The binder covers a surface on the target formed by two helical stretches, the loops that follow them and part of a strand, where hydrophobic side chains lie among charged ones. The target is a Bacteroidales protein containing a bifunctional deaminase-reductase C-terminal domain.

Target sequence: MAKIQLLAVISIDGCPMKLHPRKRLLQTEDYGMDEIRANALYKLTSDYSVSVLQEWREEGGSICHLLEVTAGNTEYANGLLRMNVIDEIILYVVPTIDGNGAHFFKSALPMNDWRLMENKTYRDGVIRLTYHKEPRT

Starting minibinder, 68 residues: GEEERRELEEWVRIKASELVQFARFLLRRAIERAGSSEGVSVRQEVEVQKRINGRLYIVPIEVTVSAN

The binder's first helix runs across target residues A38 to Y42 and on toward E55, W56 and E59, while its first strand reaches D34, R37, L41 and Y42. All structures and binding effects here are computed estimates that await experimental confirmation. Each variant carries substitutions in the binder and is compared with the template, the best design so far, which changes only where stated.

Binder K15 hydrogen-bonds to the backbone of target A38, N39 and A40, and binder E18 rests against target L41 and I63. Consider K15L with E18M, which is predicted to worsen binding. No reliable pose emerges. Leucine cannot donate lysine's side-chain hydrogen bonds, a plausible cause, though E18M may contribute.

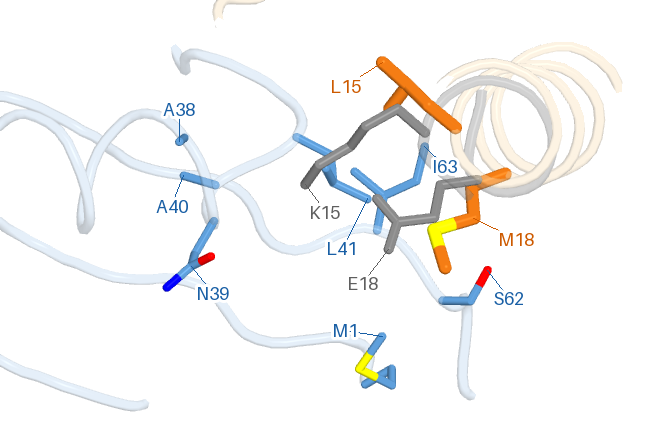
K15L and E18M near target A38 to L41 and I63, with old side chains gray, new ones orange and target residues blue. Here and below, any dashes link polar atoms that lie close in one sampled model; some don't hold up in repeat predictions, and the text doesn't count them.

Next, K15L is paired with R28H, replacing an arginine that forms a salt bridge with target E59. Introducing them greatly decreases predicted affinity, and the binder's placement is uncertain. Histidine is shorter and mostly uncharged, so both polar attachments may be lost.

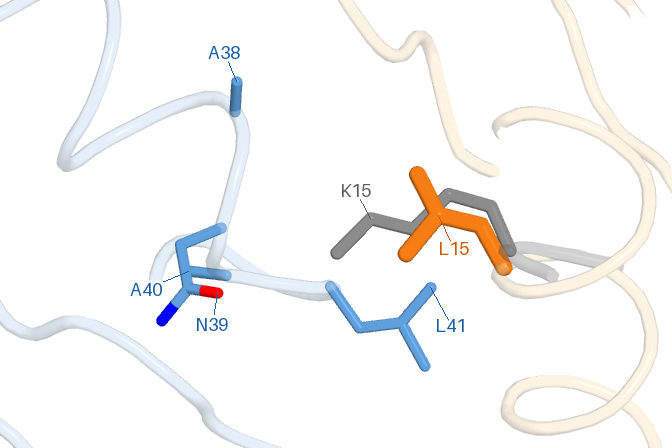
K15L, laid onto the template's pose, beside target A38 to L41.

Binder W11 only grazes target A38, and binder A34 has no steady partner. Swapping in W11F and A34T gives a stronger predicted binder, which becomes the template. F11 settles against target A38, while T34 makes no lasting contact. The smaller ring may fit better, although the pair shares the credit.

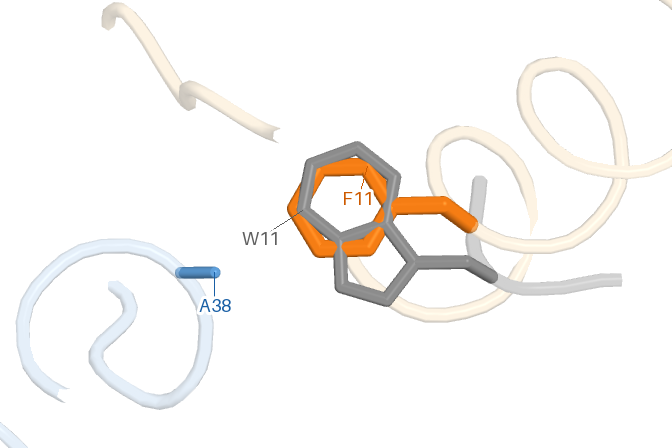
W11F beside target A38.

L19I alters a leucine lying against target L41 and Y42, and R29F removes an arginine that meets target S51 and V52 and pairs with E55. It would seem that they leave modelled affinity lower. I19 loses Y42, and F29 keeps its neighbors but forms no hydrogen bond or salt bridge. Binder E32 also comes near target E55, suggesting repulsion.

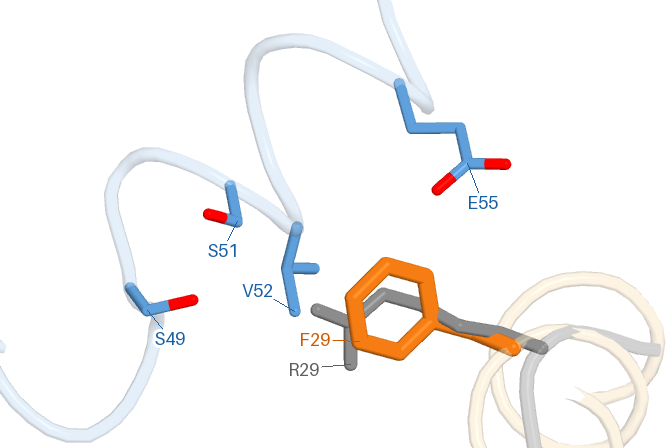
R29F among target S51, V52 and E55.

K15S shortens the lysine that bonds to the target backbone, while R33Y replaces an arginine just brushing target E55. This pair is predicted to worsen binding sharply, with no dependable pose. Serine can hydrogen-bond, but probably lacks the necessary reach.

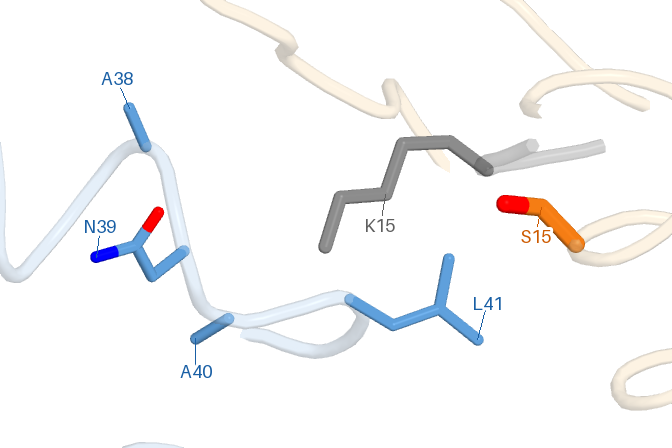
K15S beside target A38 to L41.

Binder F11 sits against target A38, and binder E45 skims target Y42. Introducing F11R and E45D decreases predicted affinity. R11 still meets A38 and D45 gains a backbone hydrogen bond to Y42, but binder K15 loses its bond to target N39, and the strand loses packing at target D34 and R37. Those losses may outweigh the gain.

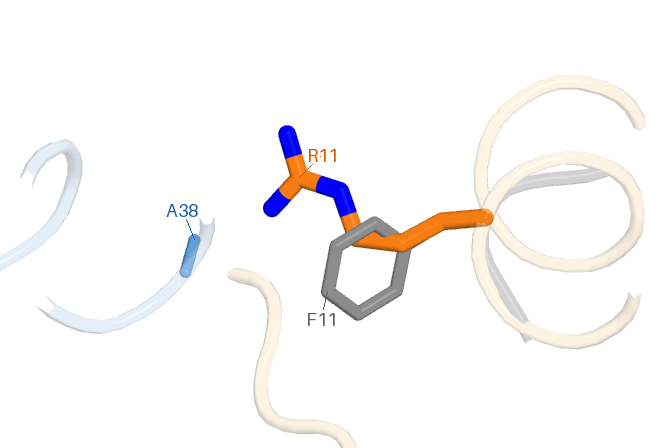
F11R beside target A38.

Binder F22 nestles among target Y42, Y48, W56 and H65, whereas binder K50 hardly reaches target A38. Swapping in F22V and K50R yields a much stronger predicted binder and a new template. V22 retains only Y42, R50 stays peripheral, and binder F25 picks up target M1. The contacts do not explain so large a gain.

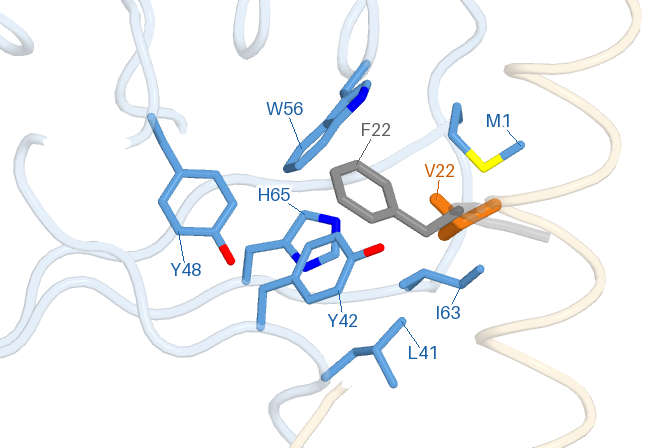
F22V among target Y42, Y48, W56 and H65.

V46I enlarges a strand residue lying against target L41 and Y42, and R50G strips away a side chain at the fringe of target A38. Together they appear to leave predicted affinity far lower, and the pose is unresolved. Isoleucine might crowd the site, or glycine might loosen the strand.

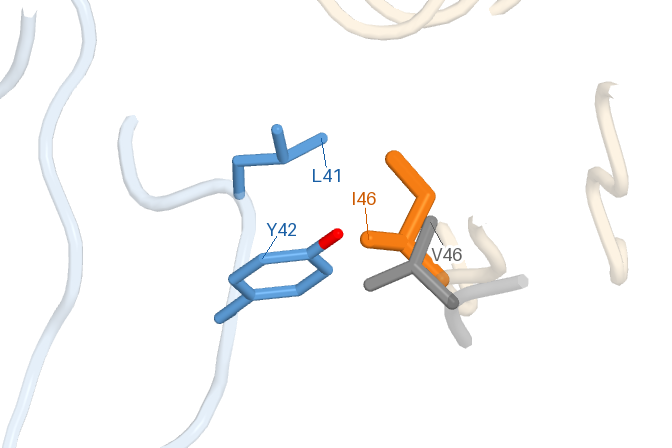
V46I, laid onto the template's pose, beside target L41 and Y42.

Consider F11G and E18R, which replace residues touching target A38 and target L41 and I63, respectively. The computed result is much worse binding, without a trustworthy pose. Glycine removes packing and tends to destabilize helices, while arginine puts a positive charge near binder K15. Either could matter.

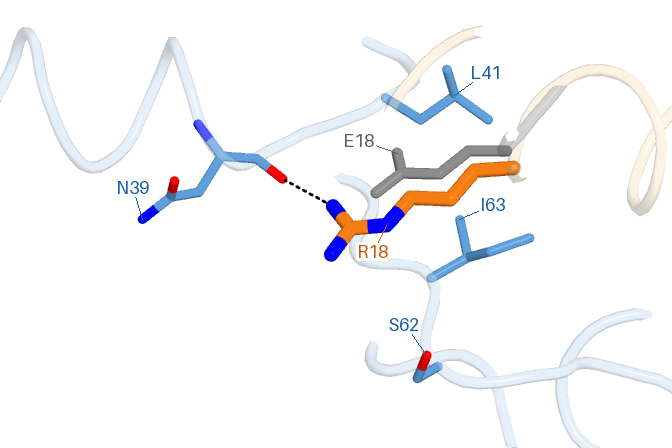
E18R near target L41 and I63.

In this template, binder R29 forms a salt bridge with target E58, and binder K15 still holds the target backbone. Introducing K15L and R29M greatly reduces expected affinity, and no clear pose is found. Neither hydrophobic replacement can reproduce these polar interactions.

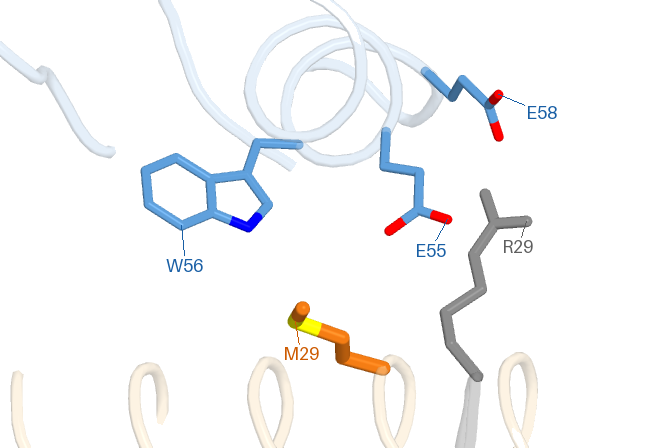
R29M, laid onto the template's pose, near target E55, W56 and E58.

K15D and E18M revisit the residues facing target A38 to A40 and target L41 and I63. Swapping them in leaves a much weaker predicted binder whose position is uncertain. Backbone carbonyl oxygens carry partial negative charge, so aspartate is probably a poor partner for them.

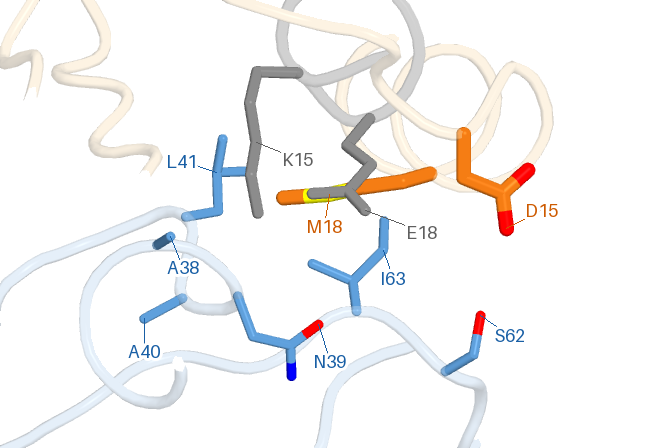
K15D and E18M, laid onto the template's pose, near target A38 to L41 and I63.

Binder F25 spans target M1, E55, W56 and E59, while binder R50 only brushes target A38. It would seem that F25V with R50K leaves predicted affinity about where it was, so the template stands. V25 keeps W56 and E59, and binder V22 and L26 now reach W56 too, perhaps compensating for the lost ring.

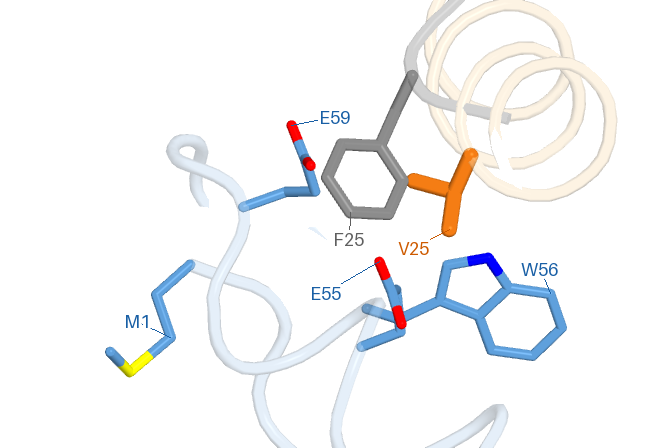
F25V near target M1, E55, W56 and E59.

Consider E18Y, at the position touching target L41 and I63, together with R29K, at the salt bridge to target E58. Modelled binding worsens. K29 preserves the bridge, but Y18 loses L41 and binder F25 loses target M1. The bulky ring may shift the helix.

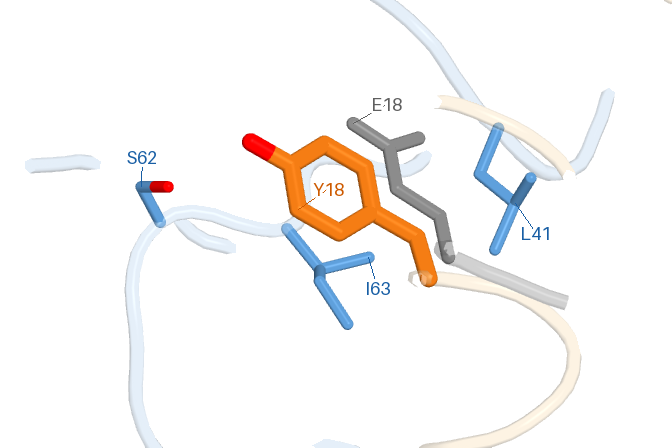
E18Y beside target L41 and I63.

The same positions, facing target L41 and I63 and target E58, now receive E18R and R29L. Introducing these lowers predicted affinity steeply and leaves no convincing pose. Leucine cannot form the salt bridge, and the charge reversal at binder position 18 is again a suspect.

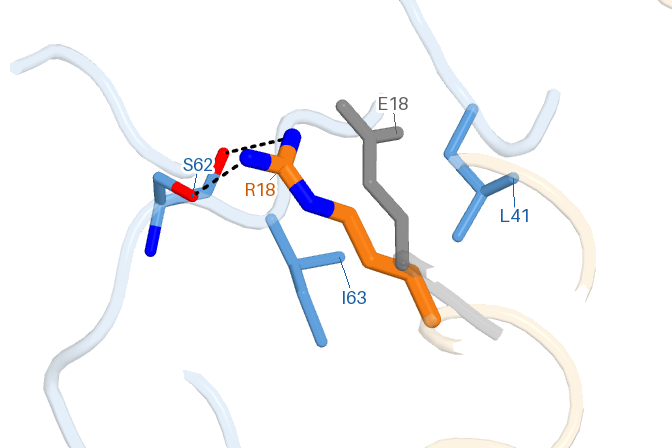
E18R beside target L41 and I63.

Binder I14 has no steady target contact, and binder V22 touches only target Y42. Swapping in I14L and V22F makes a stronger predicted binder, adopted as the template. L14 stays off the interface, while the restored ring meets target L41, Y42, W56, E59, I63 and H65, and binder Q21 gains a hydrogen bond to E59. Fuller packing may help, but since the opposite change also accompanied a gain, context or the partner substitutions probably matter.

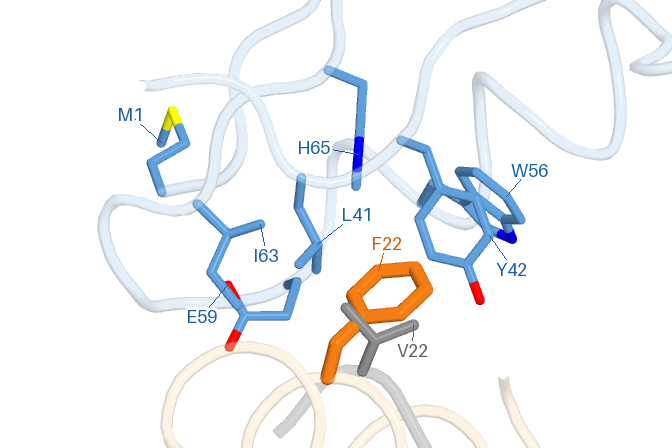
V22F among target L41, Y42, W56, E59, I63 and H65.

K15I removes the lysine bonded to the target backbone, and F25Q replaces a ring now lying along target E55, E58 and E59. They appear to leave computed affinity far lower, with no settled pose. The missing lysine could suffice as an explanation, so this says little about glutamine.

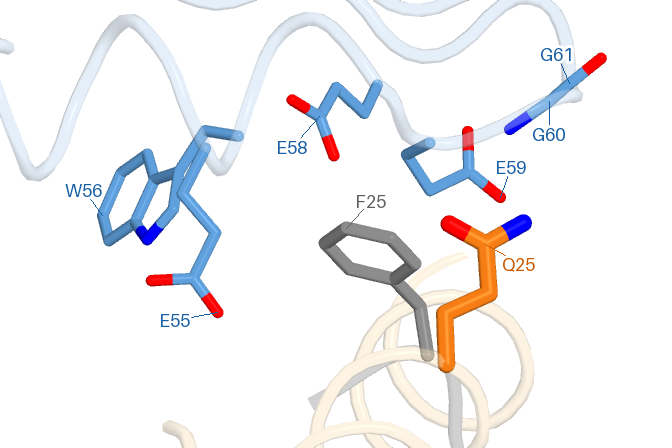
F25Q, laid onto the template's pose, near target E55, E58 and E59.

Binder R29 lies against target E55 and pairs with E58, while binder E45 grazes target Y42. Consider R29Q with E45A, which is expected to worsen binding greatly. Q29 hydrogen-bonds to E55, A45 stays marginal, and binder F22 moves away from target L41 and I63. A neutral hydrogen bond may be a poor replacement for the salt bridge.

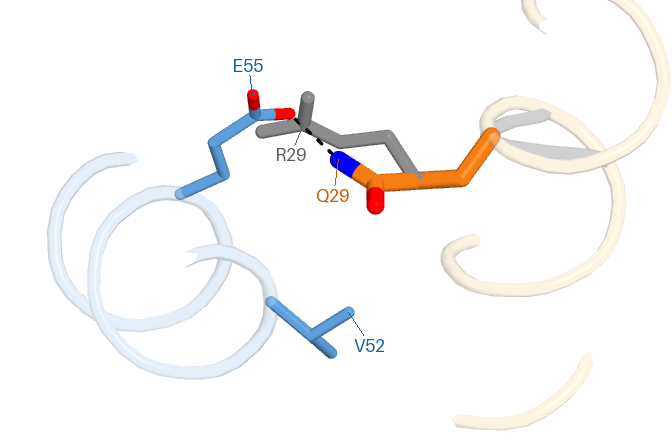
R29Q near target V52 and E55, with the template laid onto the variant's pose.

E32A changes a residue with no steady partner, and V46A trims the valine against target L41 and Y42. Introducing both greatly decreases predicted affinity. A46 scarcely reaches L41, and binder Q21 loses its bond to target E59. Alanine probably leaves a gap beside the hydrophobic loop residues.

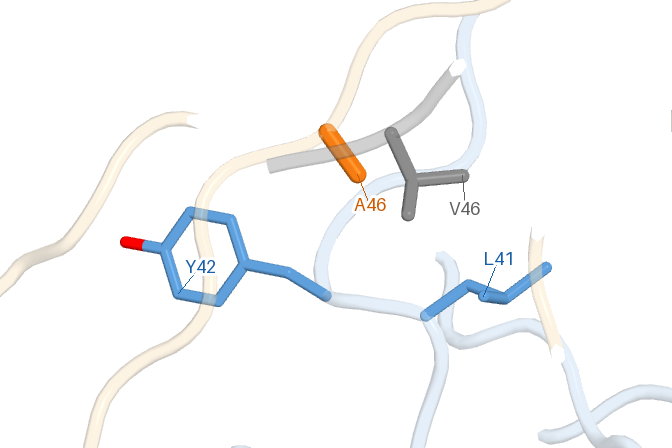
V46A beside target L41 and Y42.

Binder Q44 hydrogen-bonds to target Y42, and binder R51 forms a salt bridge with target D34. Swapping in Q44E and R51P leaves a far weaker predicted binder. E44 bonds to both Y42 and target Y48, but P51 merely rests against D34. The lost charge pair, and proline's tendency to distort strands, are likely causes.

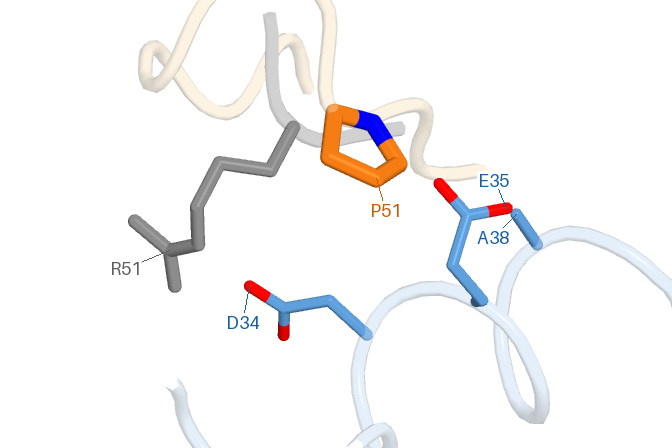
R51P near target D34, E35 and A38.

The best design overall is the template produced by I14L and V22F, predicted to bind far better than the start and with a confidently modelled interface. It differs by W11F, I14L, A34T and K50R, with F22 back in place.

Final sequence: GEEERRELEEFVRLKASELVQFARFLLRRAIERTGSSEGVSVRQEVEVQRRINGRLYIVPIEVTVSAN

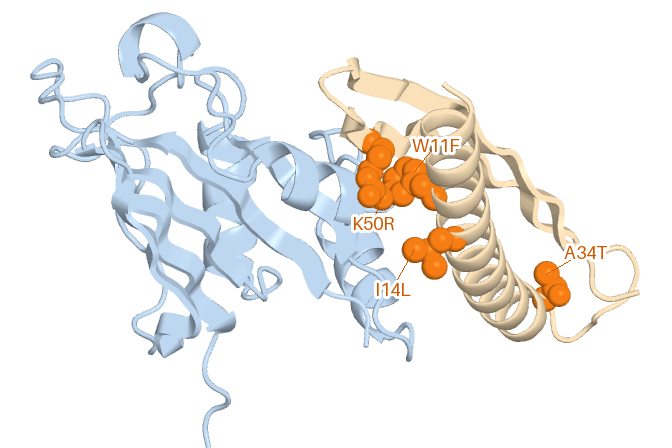
The final complex, with the target pale blue, the binder pale orange and side chains that differ from the start as orange spheres.

Because substitutions come in pairs, the preferences at individual positions remain inferences. The predictions favor a long, positively charged hydrogen-bond donor at binder position 15, facing the backbone of target A38 to A40: every variant lacking that lysine loses a reliable pose. They also favor binder R29 and R51 opposite target E58 and D34, with Q21 and Q44 hydrogen-bonding to target E59 and Y42.

For packing, the predictions favor binder L19 and V46 against target L41 and Y42, F11 against target A38, and E18 alongside target I63. Binder positions 22 and 25, near target W56, suit hydrophobic side chains, with phenylalanine in the best design and valine tolerated in some combinations. The changes to avoid are replacing K15, neutralizing R29 or R51, putting arginine at position 18, resizing V46, and placing glycine or proline in the helix or strand that meets the target.